The target is an acyltransferase from unclassified Bacteroides, possibly a single domain of it.

Target sequence: MIQRIKKIFYRQLYLYKAKMQGIKMTAPDCKLQQVNCHVSNNSDNMLINIGTGSVISKCKFILLGKNLNIEIGKNCLIHDTFFG

Starting minibinder sequence: PSVIEELEQNPVDNMTIRVEKDPVIVEIDGKSHVVRIEKDGDTVKISVNGKVLAKAPDSSFDTSKIIRDKNGNPKYKLVVRKSDGTEFHYVRRV

Predicted structure:
């Protein structure tokens, strides 16, 4: 129960943070921990779709151009990885 | 970090990075580059579209591929790197 509530809370937190940076992020039933997105004033039209059941921890998504998409599959386990 | 600064100075547009469990697929200029990192004990074999670019320790590797335009001129550099426990998959303009 408590761990499920933390999972939902952190997922919504990271989705909100991404939205404030101009990123459209989806992550149904995903566990997100220590996820950081880096954008610039030149960034535009950015999409991150994370497939259901994935666990993303200690990852950075660097989105510094226009029309950039990151698509992560279902039930992926990704740790300590930089994408850009 | 120097990687973020490098990317800030050399940004790429119109790119999709797809991460399936094993391969990382970079789609740019209408072409897909399938990156595979295959473990064999303490070493890895790193390939792009079936062509082996490197064999290296699983703990540390740094390899790249130049992506060329229609005229054969270098346009992008796709980097696959691991250092200090962090794995990097990124593309910069050349």
């Amino acid at each position: 129960m408590i761990q499920r509530i933390k999972k939902i809370f952190y997922r919504q937190l990271y989705l909100y943070k991404a939205k404030m940076q101009g990123i459209k992020m989806t992550a149904p039933d995903c566990k997100l921990q220590q996820v950081n997105c880096h954008v610039s004033n030149n960034s535009d039209n950015m999409l991150i779709n994370i497939g259901t059941g994935s666990v993303i921890s200690k990852c950075k998504f660097i989105l510094l151009g226009k029309n950039l998409n990151i698509e992560i599959g279902k039930n992926c386990l990704i740790h300590d990885t930089f994408f850009g | 970090p120097s990687v973020i600064e490098e990317l800030e100075q050399n940004p790429v547009d119109n790119m999709t990075i797809r991460v399936e469990k094993d391969p990382v697929i970079v789609e740019i200029d209408g072409k897909s580059h399938v990156v595979r990192i295959e473990k064999d004990g303490d070493t890895v074999k790193i390939s792009v579209n079936g062509k082996v670019l490197a064999k290296a320790p699983d703990s540390s590797f740094d390899t790249s591929k130049i992506i060329r335009d229609k005229n054969g001129n270098p346009k992008y550099k796709l980097v696959v790197r691991k250092s200090d426990g962090t794995e990097f998959h990124y593309v910069r303009r050349v």

All structures and changes in binding described here come from computation, not measurement.

## Step 1: Positions 18, 85 and 90

What happens when the starting binder takes Arg18 to Phe, Gly85 to Leu and Tyr90 to Lys?

Prediction: The combination is severely damaging, and the starting design remains the baseline. Originally, Arg18 rests against target Glu71, Gly85 grazes target Asp80, and Tyr90 covers target Phe82 and Gly84. The variant cannot be placed reliably, so its contacts are unknown. Trading an aromatic ring for a charge beside Phe82 could be costly, but no substitution can be singled out.

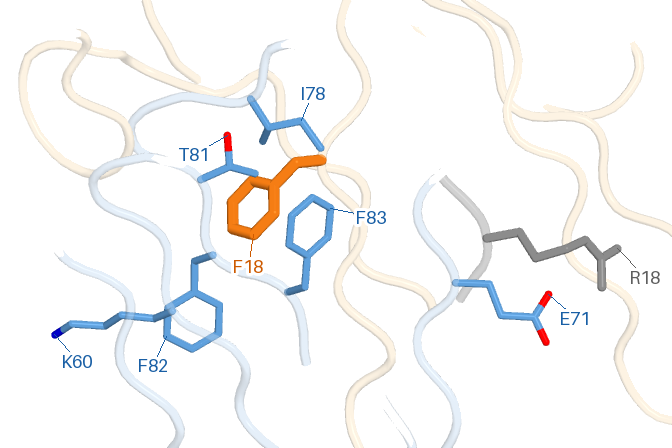
Arg18 to Phe, overlaid on the earlier design's pose near target Glu71 and Phe83, with the old side chain gray, the new one orange and target residues blue. Throughout, dashed lines are the polar contacts of just the one model drawn; the description keeps to bonds found in a majority of the models.

## Step 2: Position 15

How does Met15 to Arg, in the binder's first strand, affect the interface?

Prediction: The modelled interface deteriorates sharply, and Met15 stays. Both residues pair through their backbone with target Asn67 and Asn69. Arginine adds a hydrogen bond to the backbone of target Gly84, and binder Arg18 gains a salt bridge to target Glu71. These gains do not explain the decline; a charge may be poorly accommodated beside nonpolar target Ile62 and Leu68.

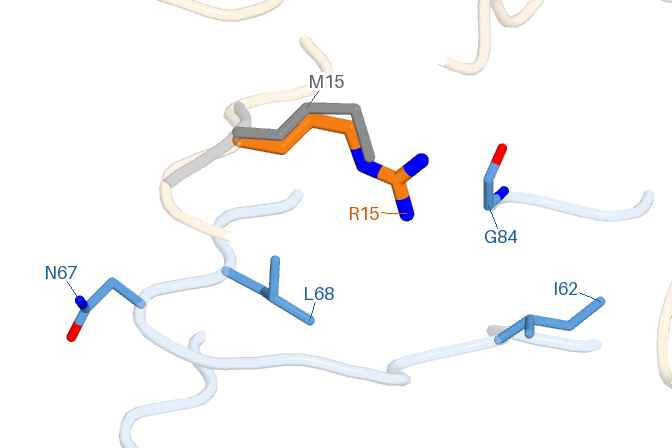
Met15 to Arg, with target Ile62, Asn67, Leu68 and Gly84.

## Step 3: Positions 7, 14 and 21

What follows from Leu7 to Phe, Asn14 to Ser and Lys21 to Arg in the binder?

Prediction: This variant ranks far worse and is dropped. In the baseline, helical Leu7 meets target Ile62 and Phe82, Asn14 hydrogen-bonds with target Lys66 and Asn67, and Lys21 brushes target Asn75 and Cys76. No dependable arrangement of the new complex emerges. A bulky ring might crowd the helix, or serine might fall short of Asn67, but both ideas are conjecture.

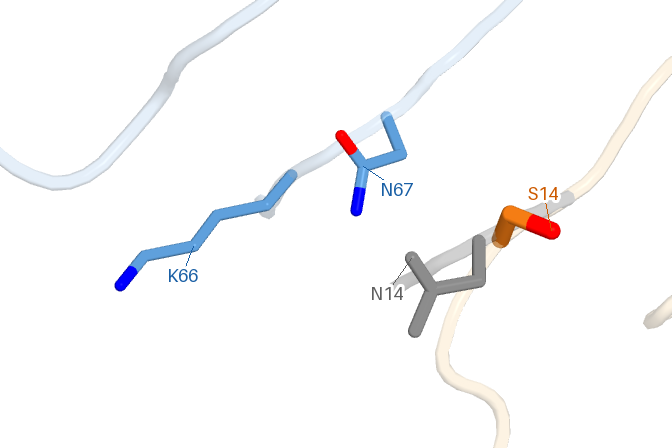
Asn14 to Ser, with target Lys66 and Asn67.

## Step 4: Positions 65, 86 and 87

How does the binder fare with Lys65 to Leu, Thr86 to Ile and Glu87 to Gln?

Prediction: Together they are advantageous, and all three enter the baseline. Position 65 has no lasting target contact in either form. In the eighth strand, Thr86 hydrogen-bonds to target Asp80, whereas isoleucine leans against target Phe82, which binder Val3, Ile4 and Leu7 cease to touch. Gln87 retains the backbone bonds to Asp80 and Phe82. Nonpolar cover for the ring and less negative charge near Asp80 may both help, though their effects are not separated.

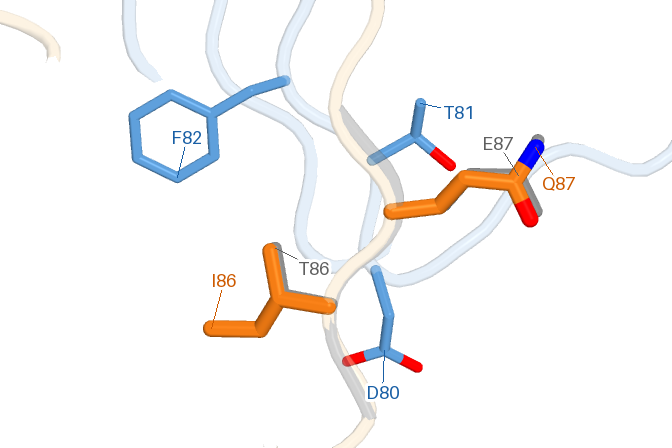
Glu87 to Gln and Thr86 to Ile, with target Asp80, Thr81 and Phe82.

## Step 5: Position 55

What does Lys55 to Glu do in the binder's fifth strand?

Prediction: It is tolerated, with no clear gain, so the baseline keeps lysine. Neither side chain maintains contact with the target, which probably explains why reversing the charge matters so little.

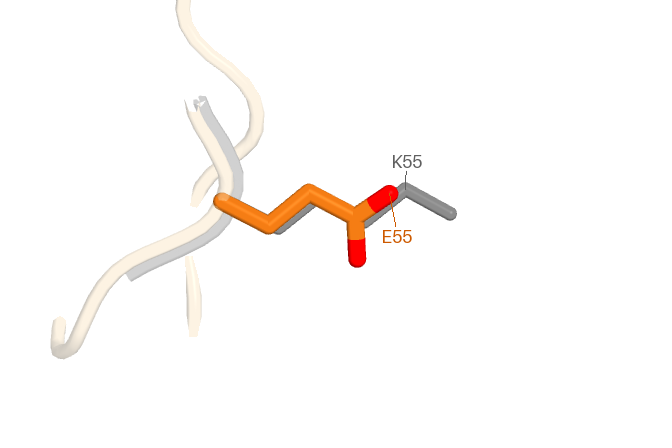
Lys55 to Glu, with no target residue near enough to show.

## Step 6: Position 15

What is the effect of binder Met15 to Gly?

Prediction: By the model, the variant is much less likely to bind, and it is set aside. The backbone bonds to target Asn67 and Asn69 persist, so the contacts offer no direct explanation. Glycine is flexible and a poor strand former, and it may leave a gap near target Leu68. Together with the arginine result, this suggests a need for nonpolar bulk.

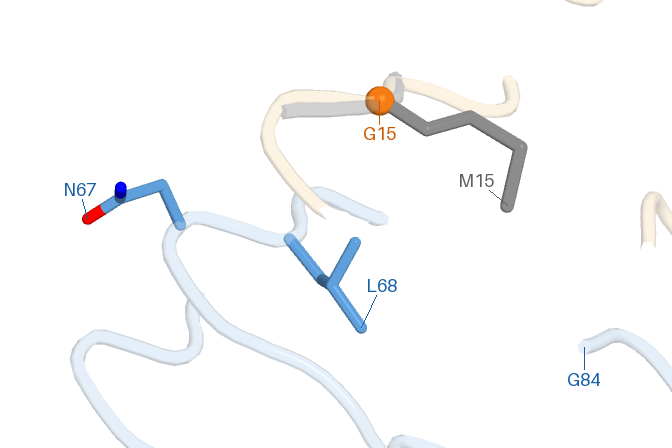
Met15 to Gly, with target Asn67, Leu68 and Gly84.

## Step 7: Positions 7, 88 and 89

Where do Leu7 to Arg, Phe88 to Met and His89 to Leu leave the binder?

Prediction: It ranks worse, and the baseline holds. Leu7 touches target Ile62 and Gly84; arginine touches Ile62 and Leu64 and hydrogen-bonds to the backbone of Leu64 and Gly84. Met88 still meets target Phe82, while Leu89 keeps its backbone bonds but loses histidine's contact with target Phe83. Elsewhere, binder Val12 gains a backbone bond to Leu64, and Thr16 parts from target Glu71. The new bonds may not repay placing a charge among nonpolar groups and loosening the fit around the aromatic rings.

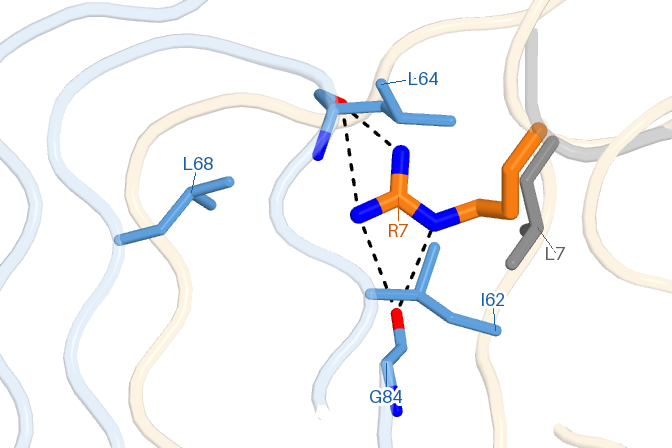
Leu7 to Arg, with target Ile62, Leu64, Leu68 and Gly84.

## Step 8: Position 12

How does the design respond to Val12 to Asp, in the binder loop after the helix?

Prediction: The substitution is highly damaging and is not kept. Valine only skims target Gly65, Lys66 and Leu68. Aspartate does likewise and also skims Leu64, while binder Met15 gains contact with Leu68. Such faint contacts do not account for the loss. Possibly the carboxylate is partly shielded from water near the leucines, with no salt bridge to compensate.

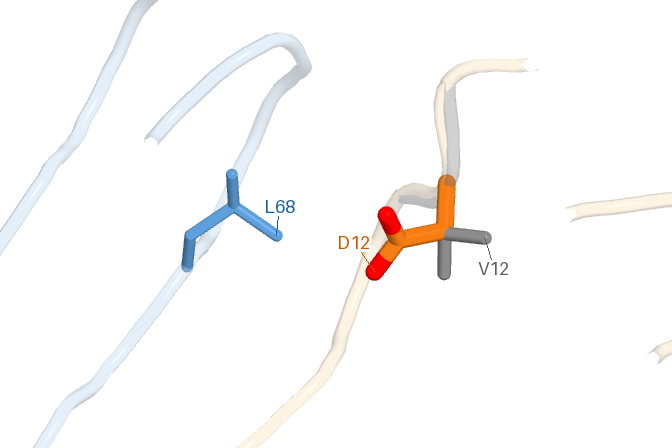
Val12 to Asp, with target Leu68.

## Step 9: Position 23

What comes of Pro23 to Gly in the binder's second strand?

Prediction: The modelled interface improves, and Gly23 joins the baseline. Neither residue holds a steady contact with the target, and the only accompanying change is that binder Ile17 stops touching target Phe83. The contacts leave the gain unexplained. Removing proline's rigid ring might let the neighbouring first strand settle more comfortably.

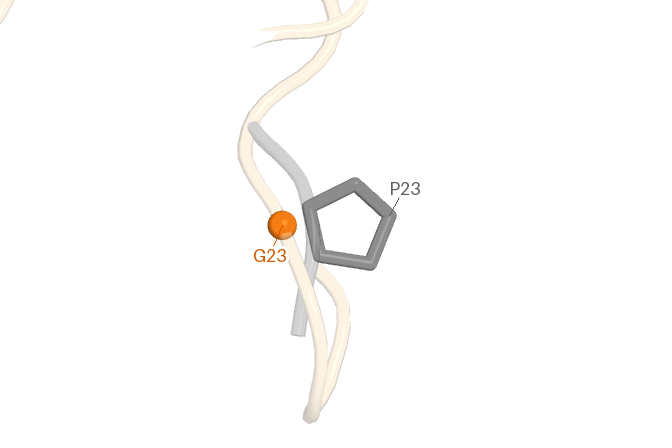
Pro23 to Gly, with no target residue close enough to appear.

## Step 10: Position 86

Does binder Ile86 to Met alter the ranking?

Prediction: It ranks about level, so Ile86 stays. Isoleucine touches only target Phe82, while the longer methionine also reaches Asp80 and Thr81. Binder Val3, Ile4 and Leu7 regain Phe82, and Ile17 loses target Gly84. Either nonpolar side chain seems adequate, and broader contact brings no evident reward.

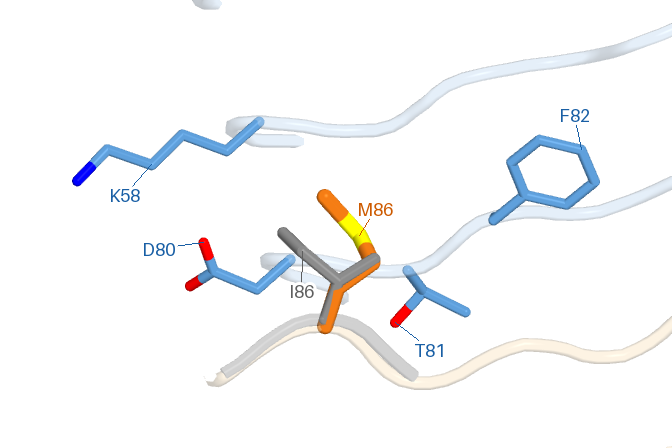
Ile86 to Met, with target Lys58, Asp80, Thr81 and Phe82.

## Step 11: Position 16

What changes with Thr16 to Val in the binder's first strand?

Prediction: The swap is neutral and is not adopted. Threonine hydrogen-bonds to target Asn69 and lies against both Asn69 and Glu71. Valine lacks the hydroxyl and keeps only the contact with Asn69. The hydrogen bond appears dispensable, perhaps because valine preserves the branched shape that suits a strand.

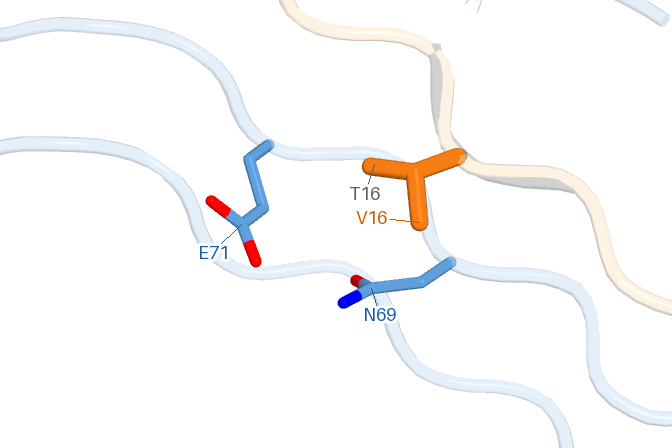
Thr16 to Val, with target Asn69 and Glu71.

## Step 12: Positions 13, 19 and 89

What results from Asp13 to Ser, Val19 to Leu and His89 to Val in the binder?

Prediction: The modelled interface deteriorates, leaving the baseline as it is. Ser13 still bonds to the backbone of target Lys66. Leu19, like valine, pairs with target Glu71 and Gly73 and nestles against Ile72, Ile78 and Phe83. Val89 keeps its backbone bonds and its contact with Phe83, and binder Gln87 gains target Thr81. With the partners preserved, the cause is unclear. Leucine may fit less well, or His89, also replaced in step 7, may matter.

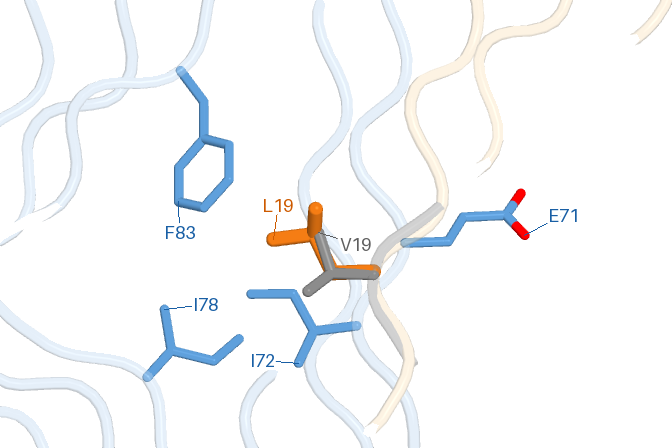
Val19 to Leu, with target Glu71, Ile72, Ile78 and Phe83.

## Step 13: Positions 4, 21 and 87

How do the binder substitutions Ile4 to Val, Lys21 to His and Gln87 to His turn out?

Prediction: They are tolerated but not carried forward. The smaller Val4 still reaches target His38 and Ile62. His21 keeps lysine's contact with target Asn75, adds Cys76 and bonds to the backbone of Lys74. His87 retains its strand pairing and adds target Thr81. These extra contacts seem to contribute little.

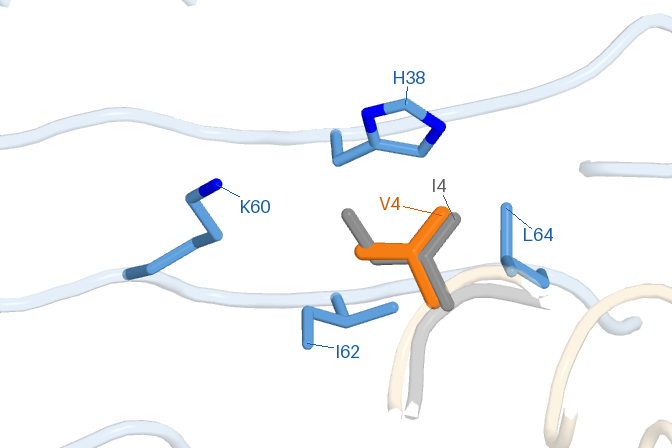
Ile4 to Val, with target His38, Lys60, Ile62 and Leu64.

## Step 14: Positions 20, 33 and 79

What if the binder receives Glu20 to Leu, His33 to Tyr and Val79 to Ile?

Prediction: By the model, it is about as likely to bind, and the baseline stands. Glu20 brushes target Gly73 and Cys76, and leucine brushes only Cys76. Positions 33 and 79 have no persistent target contact before or after. Binder Arg18 loses the baseline's salt bridge to target Glu71, apparently at little cost.

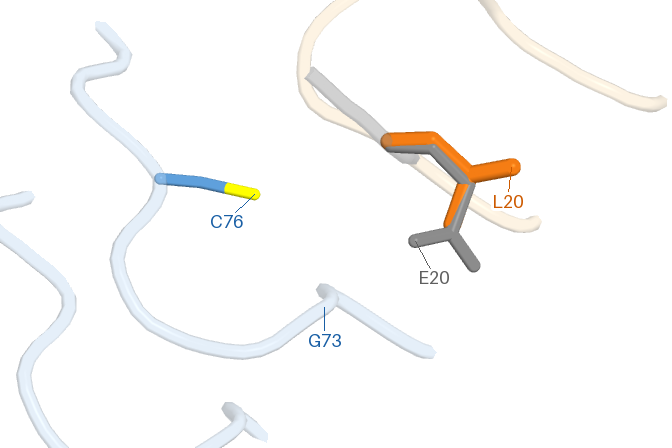
Glu20 to Leu, with target Gly73 and Cys76.

## Step 15: Positions 18, 20 and 21

What is the outcome of binder Arg18 to Lys, Glu20 to Gln and Lys21 to Thr?

Prediction: The ranking hardly moves, and none is retained. Lys18 stays against target Glu71 without arginine's salt bridge. Gln20 grazes target Cys76 but no longer Gly73, and position 21 shifts from target Asn75 to Cys76. Again the salt bridge looks optional, plausibly because water competes for exposed charges.

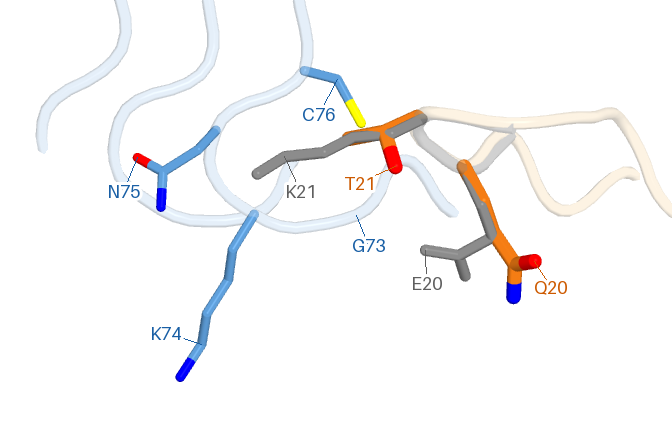
Lys21 to Thr and Glu20 to Gln, with target Gly73, Lys74, Asn75 and Cys76.

## Step 16: Position 91

How does Val91 to Thr play out in the binder's eighth strand?

Prediction: The modelled interface is essentially unchanged, and valine remains. Both residues bond to target Gly84 through the backbone, an interaction that the similarly shaped threonine can presumably support just as well.

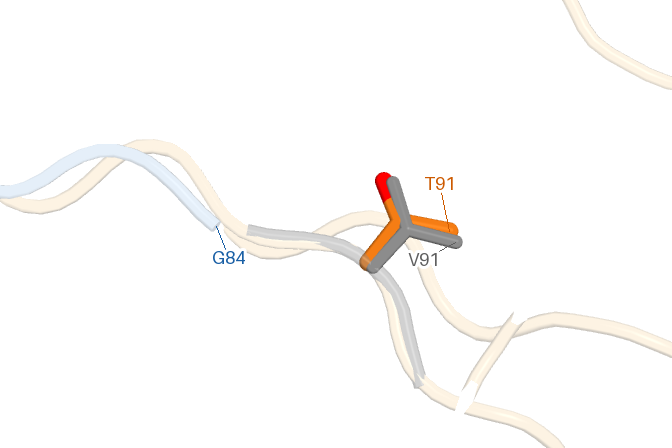
Val91 to Thr, with target Gly84.

## Step 17: Positions 15, 34 and 87

What do Met15 to Leu, Val34 to Arg and Gln87 to Leu mean for the binder?

Prediction: The set is tolerated, without displacing the baseline. Leu15 preserves the pairing with target Asn67 and Asn69, and position 34 remains without steady target contact. Leu87 keeps its backbone bonds and adds target Thr81, while binder Ile17 regains target Phe83. Unlike arginine or glycine, leucine probably supplies the nonpolar bulk that methionine provides.

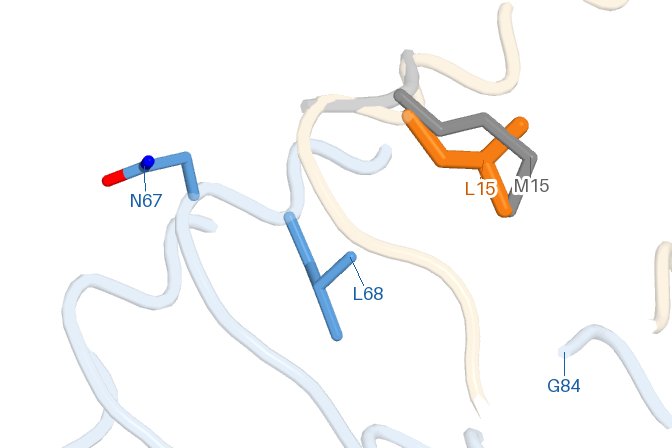
Met15 to Leu, with target Asn67, Leu68 and Gly84.

## Step 18: Position 13

What difference does Asp13 to Trp make in the binder's loop?

Prediction: It ranks much the same, so aspartate is kept. Asp13 touches target Lys66 and hydrogen-bonds to its backbone. Tryptophan gives up that bond and lies across target Gly65 and Lys66. The broader surface may offset the loss, or the bond may contribute little to begin with.

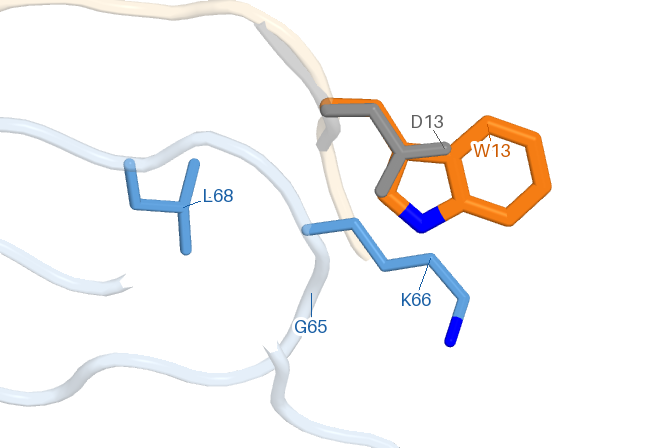
Asp13 to Trp, with target Gly65, Lys66 and Leu68.

## Step 19: Positions 15, 16 and 17

How do Met15 to Ile, Thr16 to Val and Ile17 to Glu affect the binder?

Prediction: The variant is less likely to bind, by the model, and is discarded. Backbone pairing survives, Ile15 adds target Leu68, and Val16 loses the hydrogen bond to target Asn69 and the contact with Glu71. Glu17 gives up isoleucine's contacts with target Ile70 and Gly84. Binder Leu7 also loses Gly84, and Val19 loses target Ile78. Since Val16 alone is neutral and Ile15 stays nonpolar, the charge at 17 is the likeliest cause, though it is not isolated.

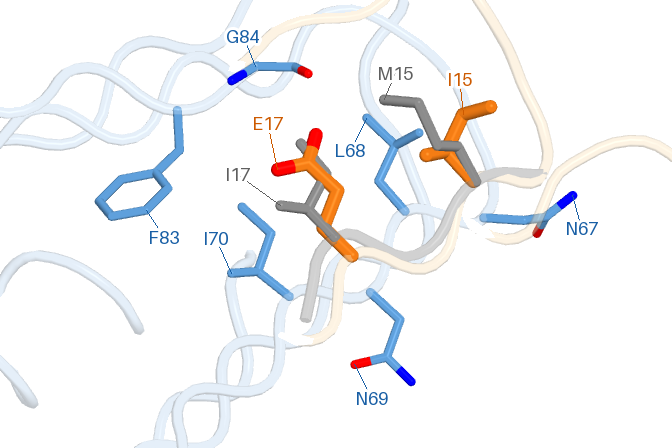
Ile17 to Glu and Met15 to Ile, with target Leu68, Asn69, Ile70, Phe83 and Gly84.

## The resulting design

Which design ranks highest overall?

Prediction: The baseline from step 9, carrying Pro23 to Gly, Lys65 to Leu, Thr86 to Ile and Glu87 to Gln. It ranks far better than the start, and its interface is modelled with confidence.

Final sequence: PSVIEELEQNPVDNMTIRVEKDGVIVEIDGKSHVVRIEKDGDTVKISVNGKVLAKAPDSSFDTSLIIRDKNGNPKYKLVVRKSDGIQFHYVRRV

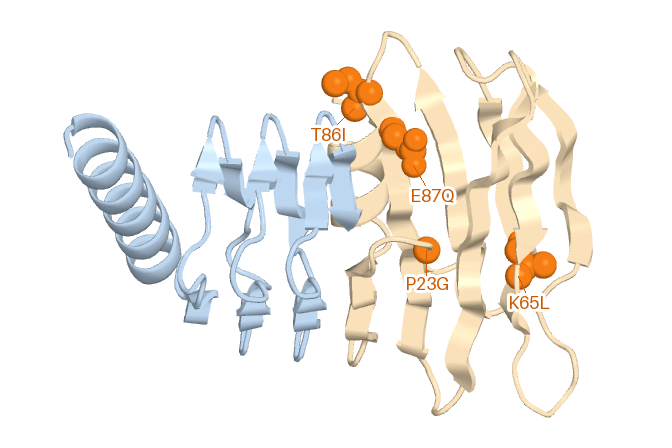
The final complex, with the target pale blue, the binder pale orange and side chains that differ from the start as orange spheres.

## What this target wants

The predictions favor a binder that pairs its backbone with two target segments. Binder residues 14, 15, 17 and 19 run along target Lys66 to Gly73, while 87, 89 and 91 follow target Asp80 to Gly84. The helix adds Ile4 and Leu7 against target Ile62, and Glu8 bonded to target His38.

Around this framework, the model prefers nonpolar side chains: methionine or leucine at binder position 15, isoleucine at 17 against target Ile70, and isoleucine or methionine at 86 beside target Phe82. Binder Leu7, Asn14, Val19, Phe88, His89 and Tyr90 are prudent to keep, although they are replaced only in combinations. Glycine is favored over proline at 23, despite having no steady target contact.

Binder positions 13, 16, 20, 21, 87 and 91 accept some variety, and added side-chain hydrogen bonds or salt bridges do not reliably help. The predictions argue most strongly against aspartate at 12 and arginine or glycine at 15, and more tentatively against a charge at 7 or 17.